# A nanobody against a helix-turn-helix domain

Our target is a helix-turn-helix domain-containing protein from Oscillospiraceae, and the sequence we have may be just one domain of it. The site lies toward its C-terminal end, across helices and neighboring loops. The binder is a nanobody of 125 residues.

Here is the target: MNVNMLKGKIKENDMTQEDVANKIGLSLSRFNAKLNETGGAEFSLGEVRSMKKLFKLQPEQVDQIFFT

And here is the starting nanobody: QVQLQESGGGTVQPGGSLKLSCSAAPEPGLTVKMMGWFRQAPGQEREFVAGIIPKLDVQYYADSVKGRFTISRDNAMNAVYLQMNSVKAEDTAVYYCAADTTVRRIRSPESYDYWGQGTQVTVSS

Residues are numbered sequentially along each chain, without an antibody numbering scheme. Every structure and every effect on binding comes from a computer model's assessment of the interface, and none has been measured.

At the outset, the nanobody's CDR2 loop lies across target L45, V48, R49, K52, P59, D63 and F67, while V103 of CDR3 meets target L45 and F67. In each round, a script mutates the best design so far, which we'll call the working design, and we compare the two.

## Around target L45 and P59

We begin with K55I in CDR2 and T102R in CDR3, which together are predicted to strengthen binding. Binder position 55 rests against target L45 before and after, and isoleucine plausibly suits that greasy neighbor better than a charged lysine does. Neither residue at binder position 102 makes a lasting contact at this stage. We can't divide the credit, and both mutations enter the working design.

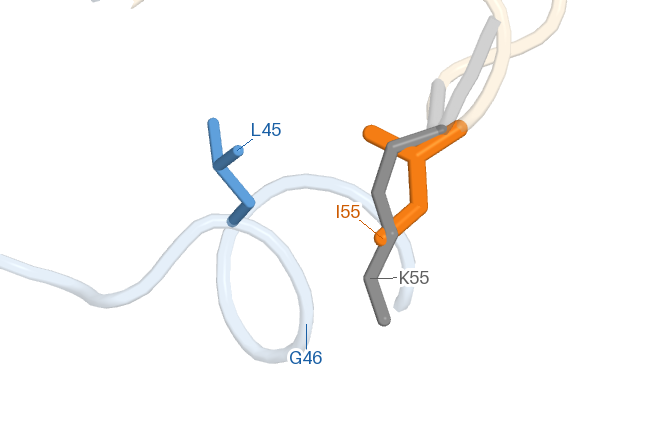
K55I beside target L45 and G46, with the old side chain in gray, the new one in orange and target residues in blue. Throughout, dashed lines are the polar contacts of just the one model drawn; only those that persist from model to model count as bonds in the text.

Round two pairs I53E with Q59V, both in CDR2, and is expected to hurt badly. Binder I53 lies against target F67, and binder Q59 only grazes target P59. With the mutations, the model can no longer place the nanobody reliably. A charge beside an aromatic ring is the natural suspect, though the valine may contribute. We keep neither.

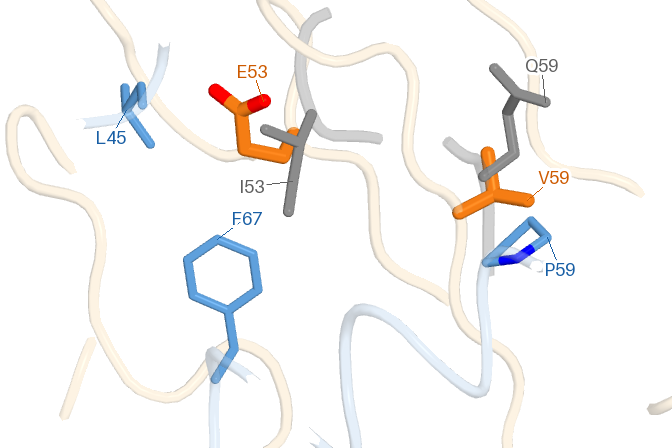
I53E and Q59V with target L45, P59 and F67.

Next is K33N in CDR1, which is predicted to improve binding. The lysine only brushes target L45, whereas the asparagine settles against it. A shorter, uncharged side chain may fit more easily beside that leucine. N33 joins the working design.

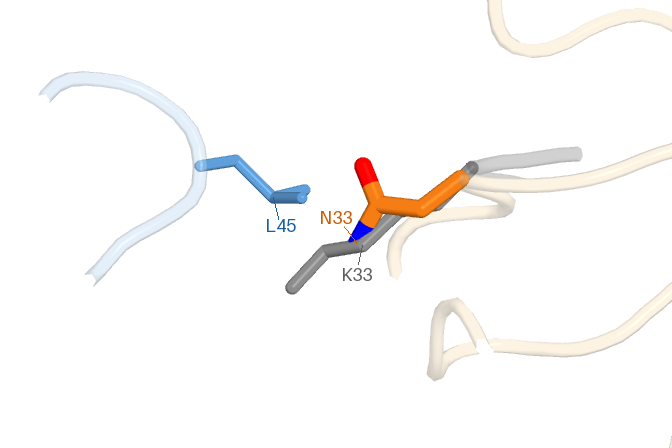
K33N next to target L45.

With Q59M, predicted binding stays about the same. Methionine, like glutamine, makes only glancing contact with target P59, so a more hydrophobic side chain seems to have little to work with here. The binder keeps Q59.

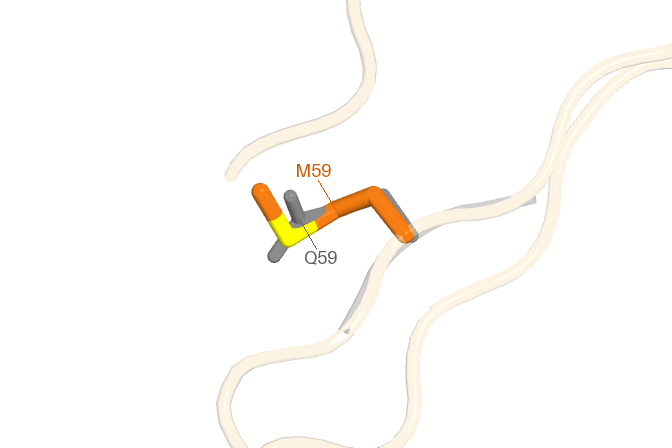
Q59M, with no target residue near enough to be drawn.

Round five combines V58I in CDR2 with R104L in CDR3, and the pair is predicted to weaken binding. Binder V58 sits against target K52 and P59, and isoleucine keeps those neighbors while also reaching target V62. Binder position 104 skims target F67 either way. The contacts don't explain the loss or tell us which mutation causes it. Both are dropped.

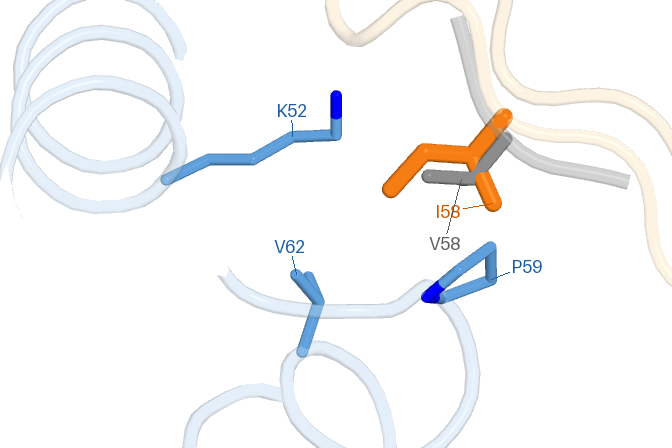
V58I among target K52, P59 and V62.

## The surface around target F67

Now take L56G in CDR2, which is predicted to impair binding severely. Binder L56 nestles among target L45, V48, R49 and F67, and with glycine no dependable pose emerges. The leucine probably fills a largely nonpolar patch that glycine leaves bare, and glycine may loosen the loop too. L56 stays.

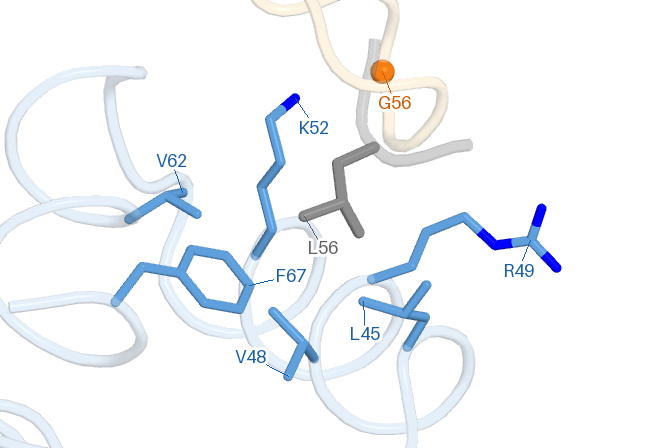
L56G laid onto the earlier design's pose, with target L45, V48, R49, K52, V62 and F67.

Round seven brings T101E and R104I, both in CDR3, and is expected to help. Binder position 101 has no persistent target contact in either form. At binder position 104, arginine just grazes target F67, while isoleucine lightly touches both F67 and T68. Notice what happens next door: binder R105 gains a backbone-to-backbone hydrogen bond with target F67. That suggests the loop now sits more favorably, though we can't assign the effect to either mutation. We carry both forward.

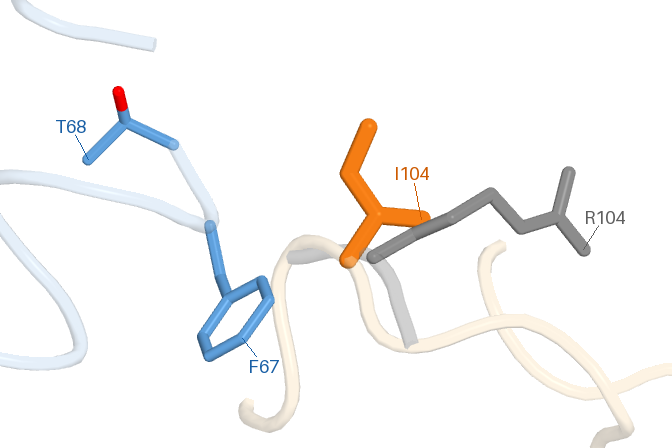
R104I beside target F67 and T68.

Then comes I104M, and it is predicted to weaken binding. The methionine still brushes target F67 but no longer reaches T68, and binder R105 loses its packing against T68 too. Both side chains are hydrophobic, so shape may be what matters, with the stiffer, branched isoleucine holding the loop in place. We keep I104.

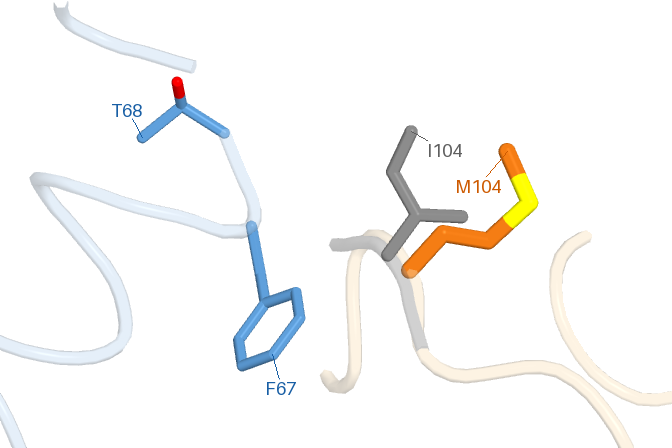
I104M with target F67 and T68.

## Across the CDR2 face

In round nine, I55Y and L56T together are expected to hurt a great deal. In the working design, binder I55 leans on target L45, and binder L56 on target V48, R49 and F67. The variant has no convincing placement. Threonine is smaller and more polar than leucine, so the result fits what we saw with glycine, but the bulky tyrosine could also be responsible. Neither is retained.

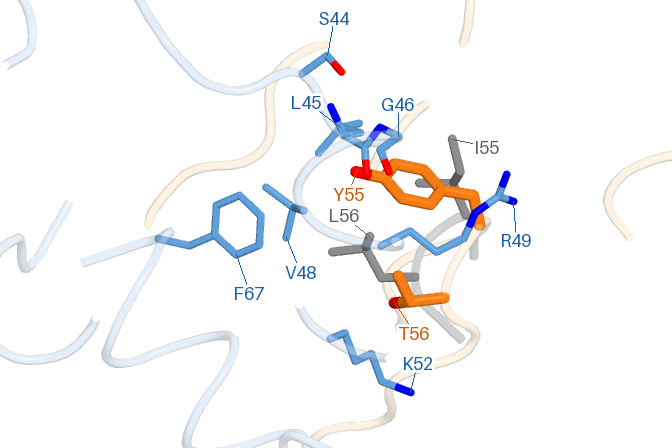
L56T and I55Y laid onto the earlier design's pose, with target S44, L45, G46, V48, R49, K52 and F67.

Next we have Y60S in CDR2 with R105T in CDR3, and the prediction is much weaker binding. Binder Y60 hydrogen-bonds to the backbone of target P59 and lies against target P59, E60 and D63. Serine offers only a hydrogen bond to D63. Binder R105 has its backbone bond to target F67 and rests on T68, whereas threonine hardly reaches F67.

The changes spread further. Binder V58 moves from target K52 and P59 to V62 and D63, and binder R107 loses a salt bridge with target E60. Shortening both side chains appears to let the nanobody slide, and the working design keeps Y60 and R105.

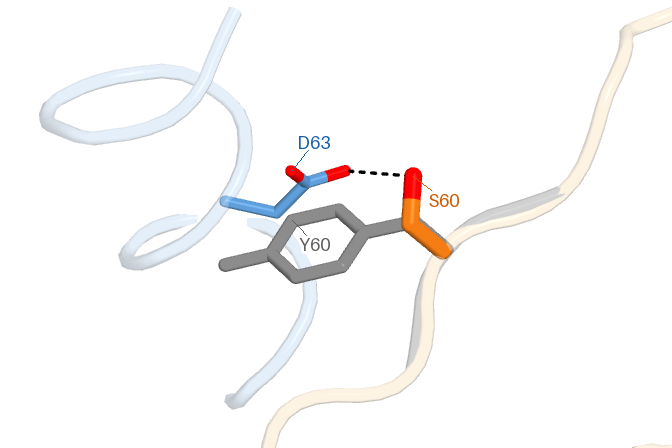
Y60S near target D63, with the old binder laid onto the new pose.

Round eleven is V58L alone, which is predicted to impair binding sharply. Like isoleucine earlier, leucine keeps target K52 and P59 and adds V62. This time binder Y60 also loses its packing on target E60. Both larger residues appear in variants that fare worse, so the space may be sized for valine, with extra bulk nudging the loop aside. Reaching another target residue needn't mean a better fit. V58 remains.

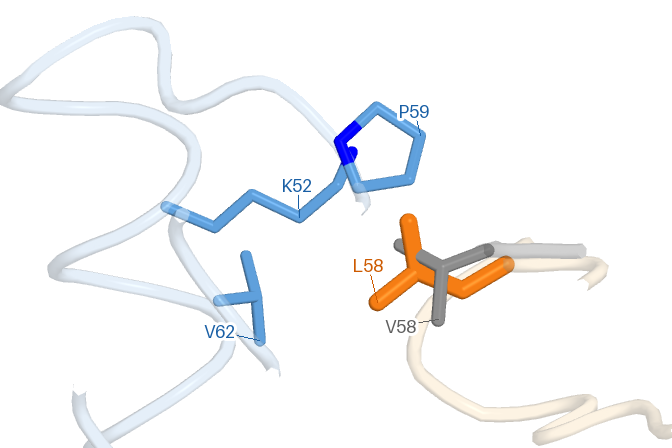
V58L among target K52, P59 and V62.

## Where CDR3 meets target L45 and F67

Now Y60R comes together with V103Y in CDR3, and the combination is predicted to weaken binding greatly. Binder Y60 has been lying over target P59, E60 and D63 with its hydrogen bond, and binder V103 has been tucked against target L45 and F67. The model finds no trustworthy pose for the variant. Arginine may be a poor stand-in for a flat ring, tyrosine may be too big for the valine's space, or both. We discard the pair.

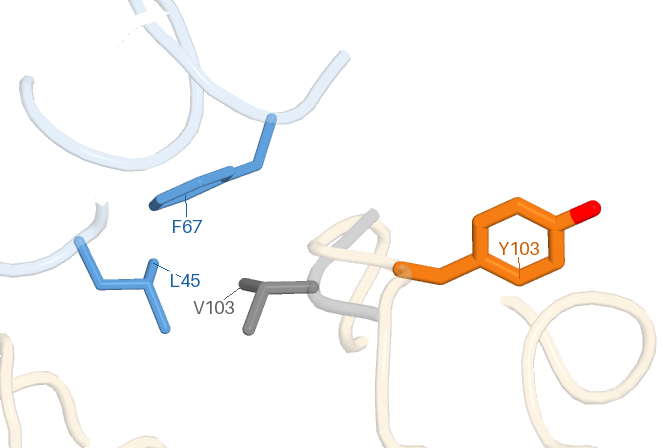
V103Y laid onto the earlier design's pose, with target L45 and F67.

What about V103F on its own? It is expected to hurt considerably. The phenylalanine still meets target L45 and F67, but binder R105 loses both its backbone bond to F67 and its packing on T68. The ring probably props CDR3 away from the surface, a reading that also fits the tyrosine variant. We stay with V103.

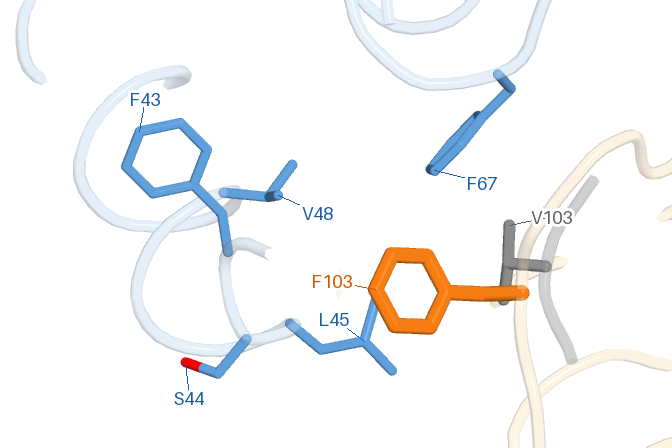
V103F with target F43, S44, L45, V48 and F67.

## The rim beside target L45

Round fourteen, N33K, restores the original lysine and is predicted to impair binding. Here both residues lie against target L45, so that contact can't account for the difference. Farther off, binder R105 loses its hold on target T68, perhaps because the longer, charged side chain disturbs CDR3. The preference agrees with round three, and N33 stays.

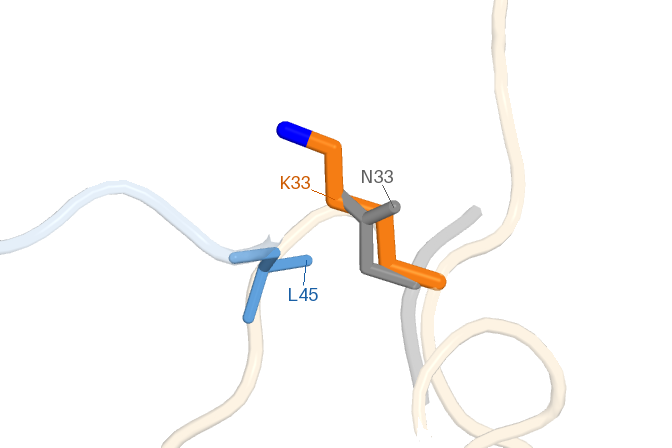
N33K next to target L45.

Combining N33K with I55K is also predicted to weaken binding. Both lysines keep contact with target L45, and binder R105 again comes away from target T68. Since N33K alone has a similar outcome, we learn little about position 55 by itself. The working design is unchanged.

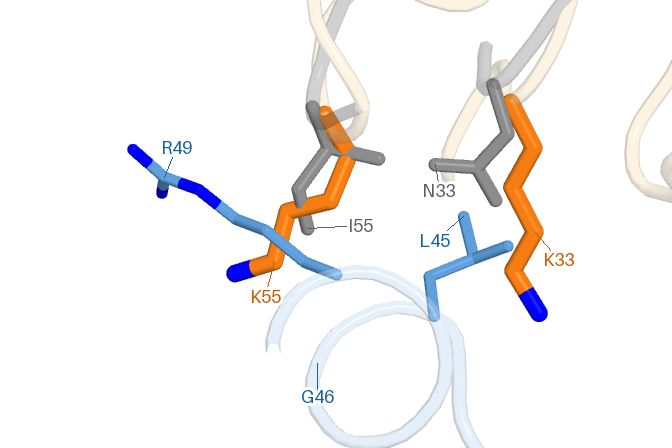
I55K and N33K with target L45, G46 and R49.

## The base of CDR3 and the tip of CDR2

We turn to D100S in CDR3, which is expected to help. Neither aspartate nor serine holds a steady contact with the target. Even so, binder I104 now sits properly against target F67, while binder Y60 gives up its packing on target E60. The effect seems indirect, with a smaller, neutral residue perhaps letting CDR3 settle. S100 goes into the working design.

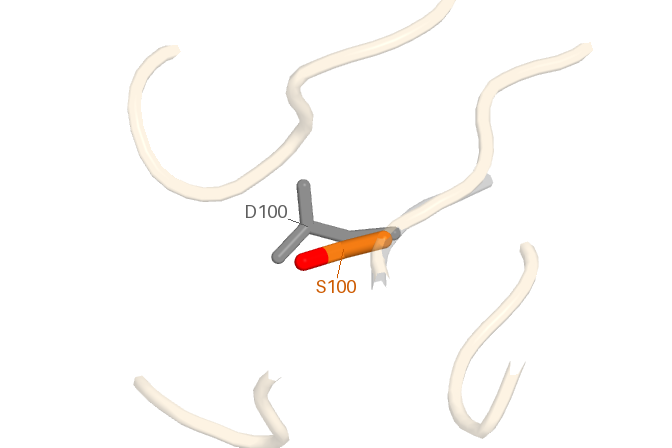
D100S, with no target residue close enough to appear.

Round seventeen pairs L56G with D57E in CDR2, and predicted binding is far weaker. Before the mutations, binder L56 contacts target L45, V48, R49 and F67, and binder D57 just brushes target K52. Afterward, no reliable pose is found. Glycine alone has already had this effect, so we can say only that glutamate doesn't rescue it. Both are set aside.

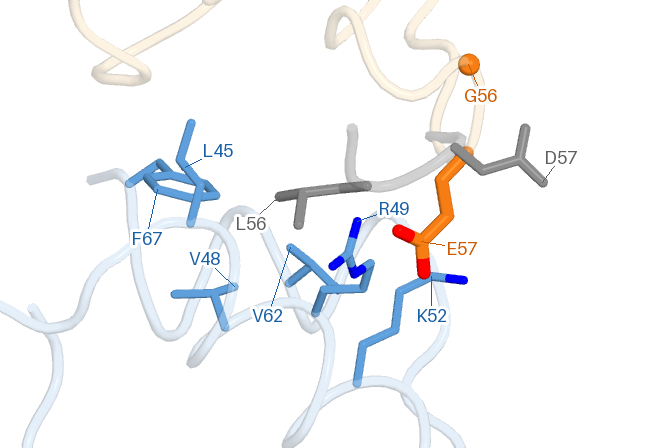
L56G and D57E laid onto the earlier design's pose, with target L45, V48, R49, K52, V62 and F67.

Then there is L56K, which is predicted to impair binding drastically. The leucine's contacts with target L45, V48, R49 and F67 give way to a complex the model can't place with any assurance. Lysine has plenty of length, but it would bring a positive charge to a greasy patch beside target R49. Taken with glycine and threonine, this suggests the spot needs both bulk and nonpolar character. We keep L56.

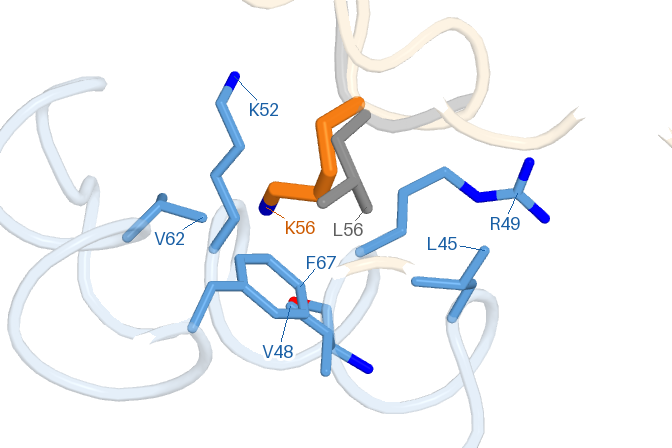
L56K laid onto the earlier design's pose, with target L45, V48, R49, K52, V62 and F67.

## What this target wants

The best design overall is the one from round sixteen, carrying K33N, K55I, D100S, T101E, T102R and R104I. It is predicted to bind far more strongly than the starting nanobody, and its interface is modelled with confidence. In that model, binder R102 forms a salt bridge with target E42, although that mutation is never tested alone.

Here is its sequence: QVQLQESGGGTVQPGGSLKLSCSAAPEPGLTVNMMGWFRQAPGQEREFVAGIIPILDVQYYADSVKGRFTISRDNAMNAVYLQMNSVKAEDTAVYYCAASERVIRIRSPESYDYWGQGTQVTVSS

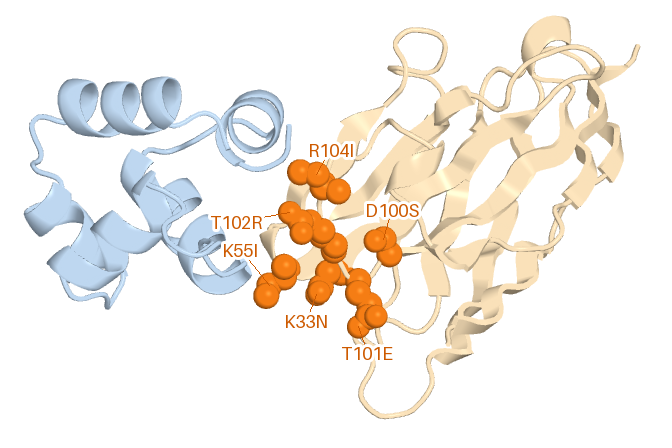
The whole final complex, with the target in pale blue, the binder in pale orange and the side chains that differ from the start as orange spheres.

The predictions favor covering the target's L45, V48 and F67 with well-fitted aliphatic side chains. On the binder, that means leucine at 56 and compact valine at 103, supported by isoleucines at 53, 55 and 104. Near target P59, they favor valine at 58 and tyrosine at 60, which offers both a ring and a hydrogen bond. The evidence for 53, 55 and 60 is less direct, because it comes from paired mutations.

Around that core, they favor small, neutral residues at binder positions 33 and 100, and a CDR3 arranged so that R105 bonds to the backbone of target F67 and rests on T68. They count against shrinking or charging binder position 56, enlarging 58 or 103, and using lysine at 33 or methionine at 104, and probably against putting a charge at 53.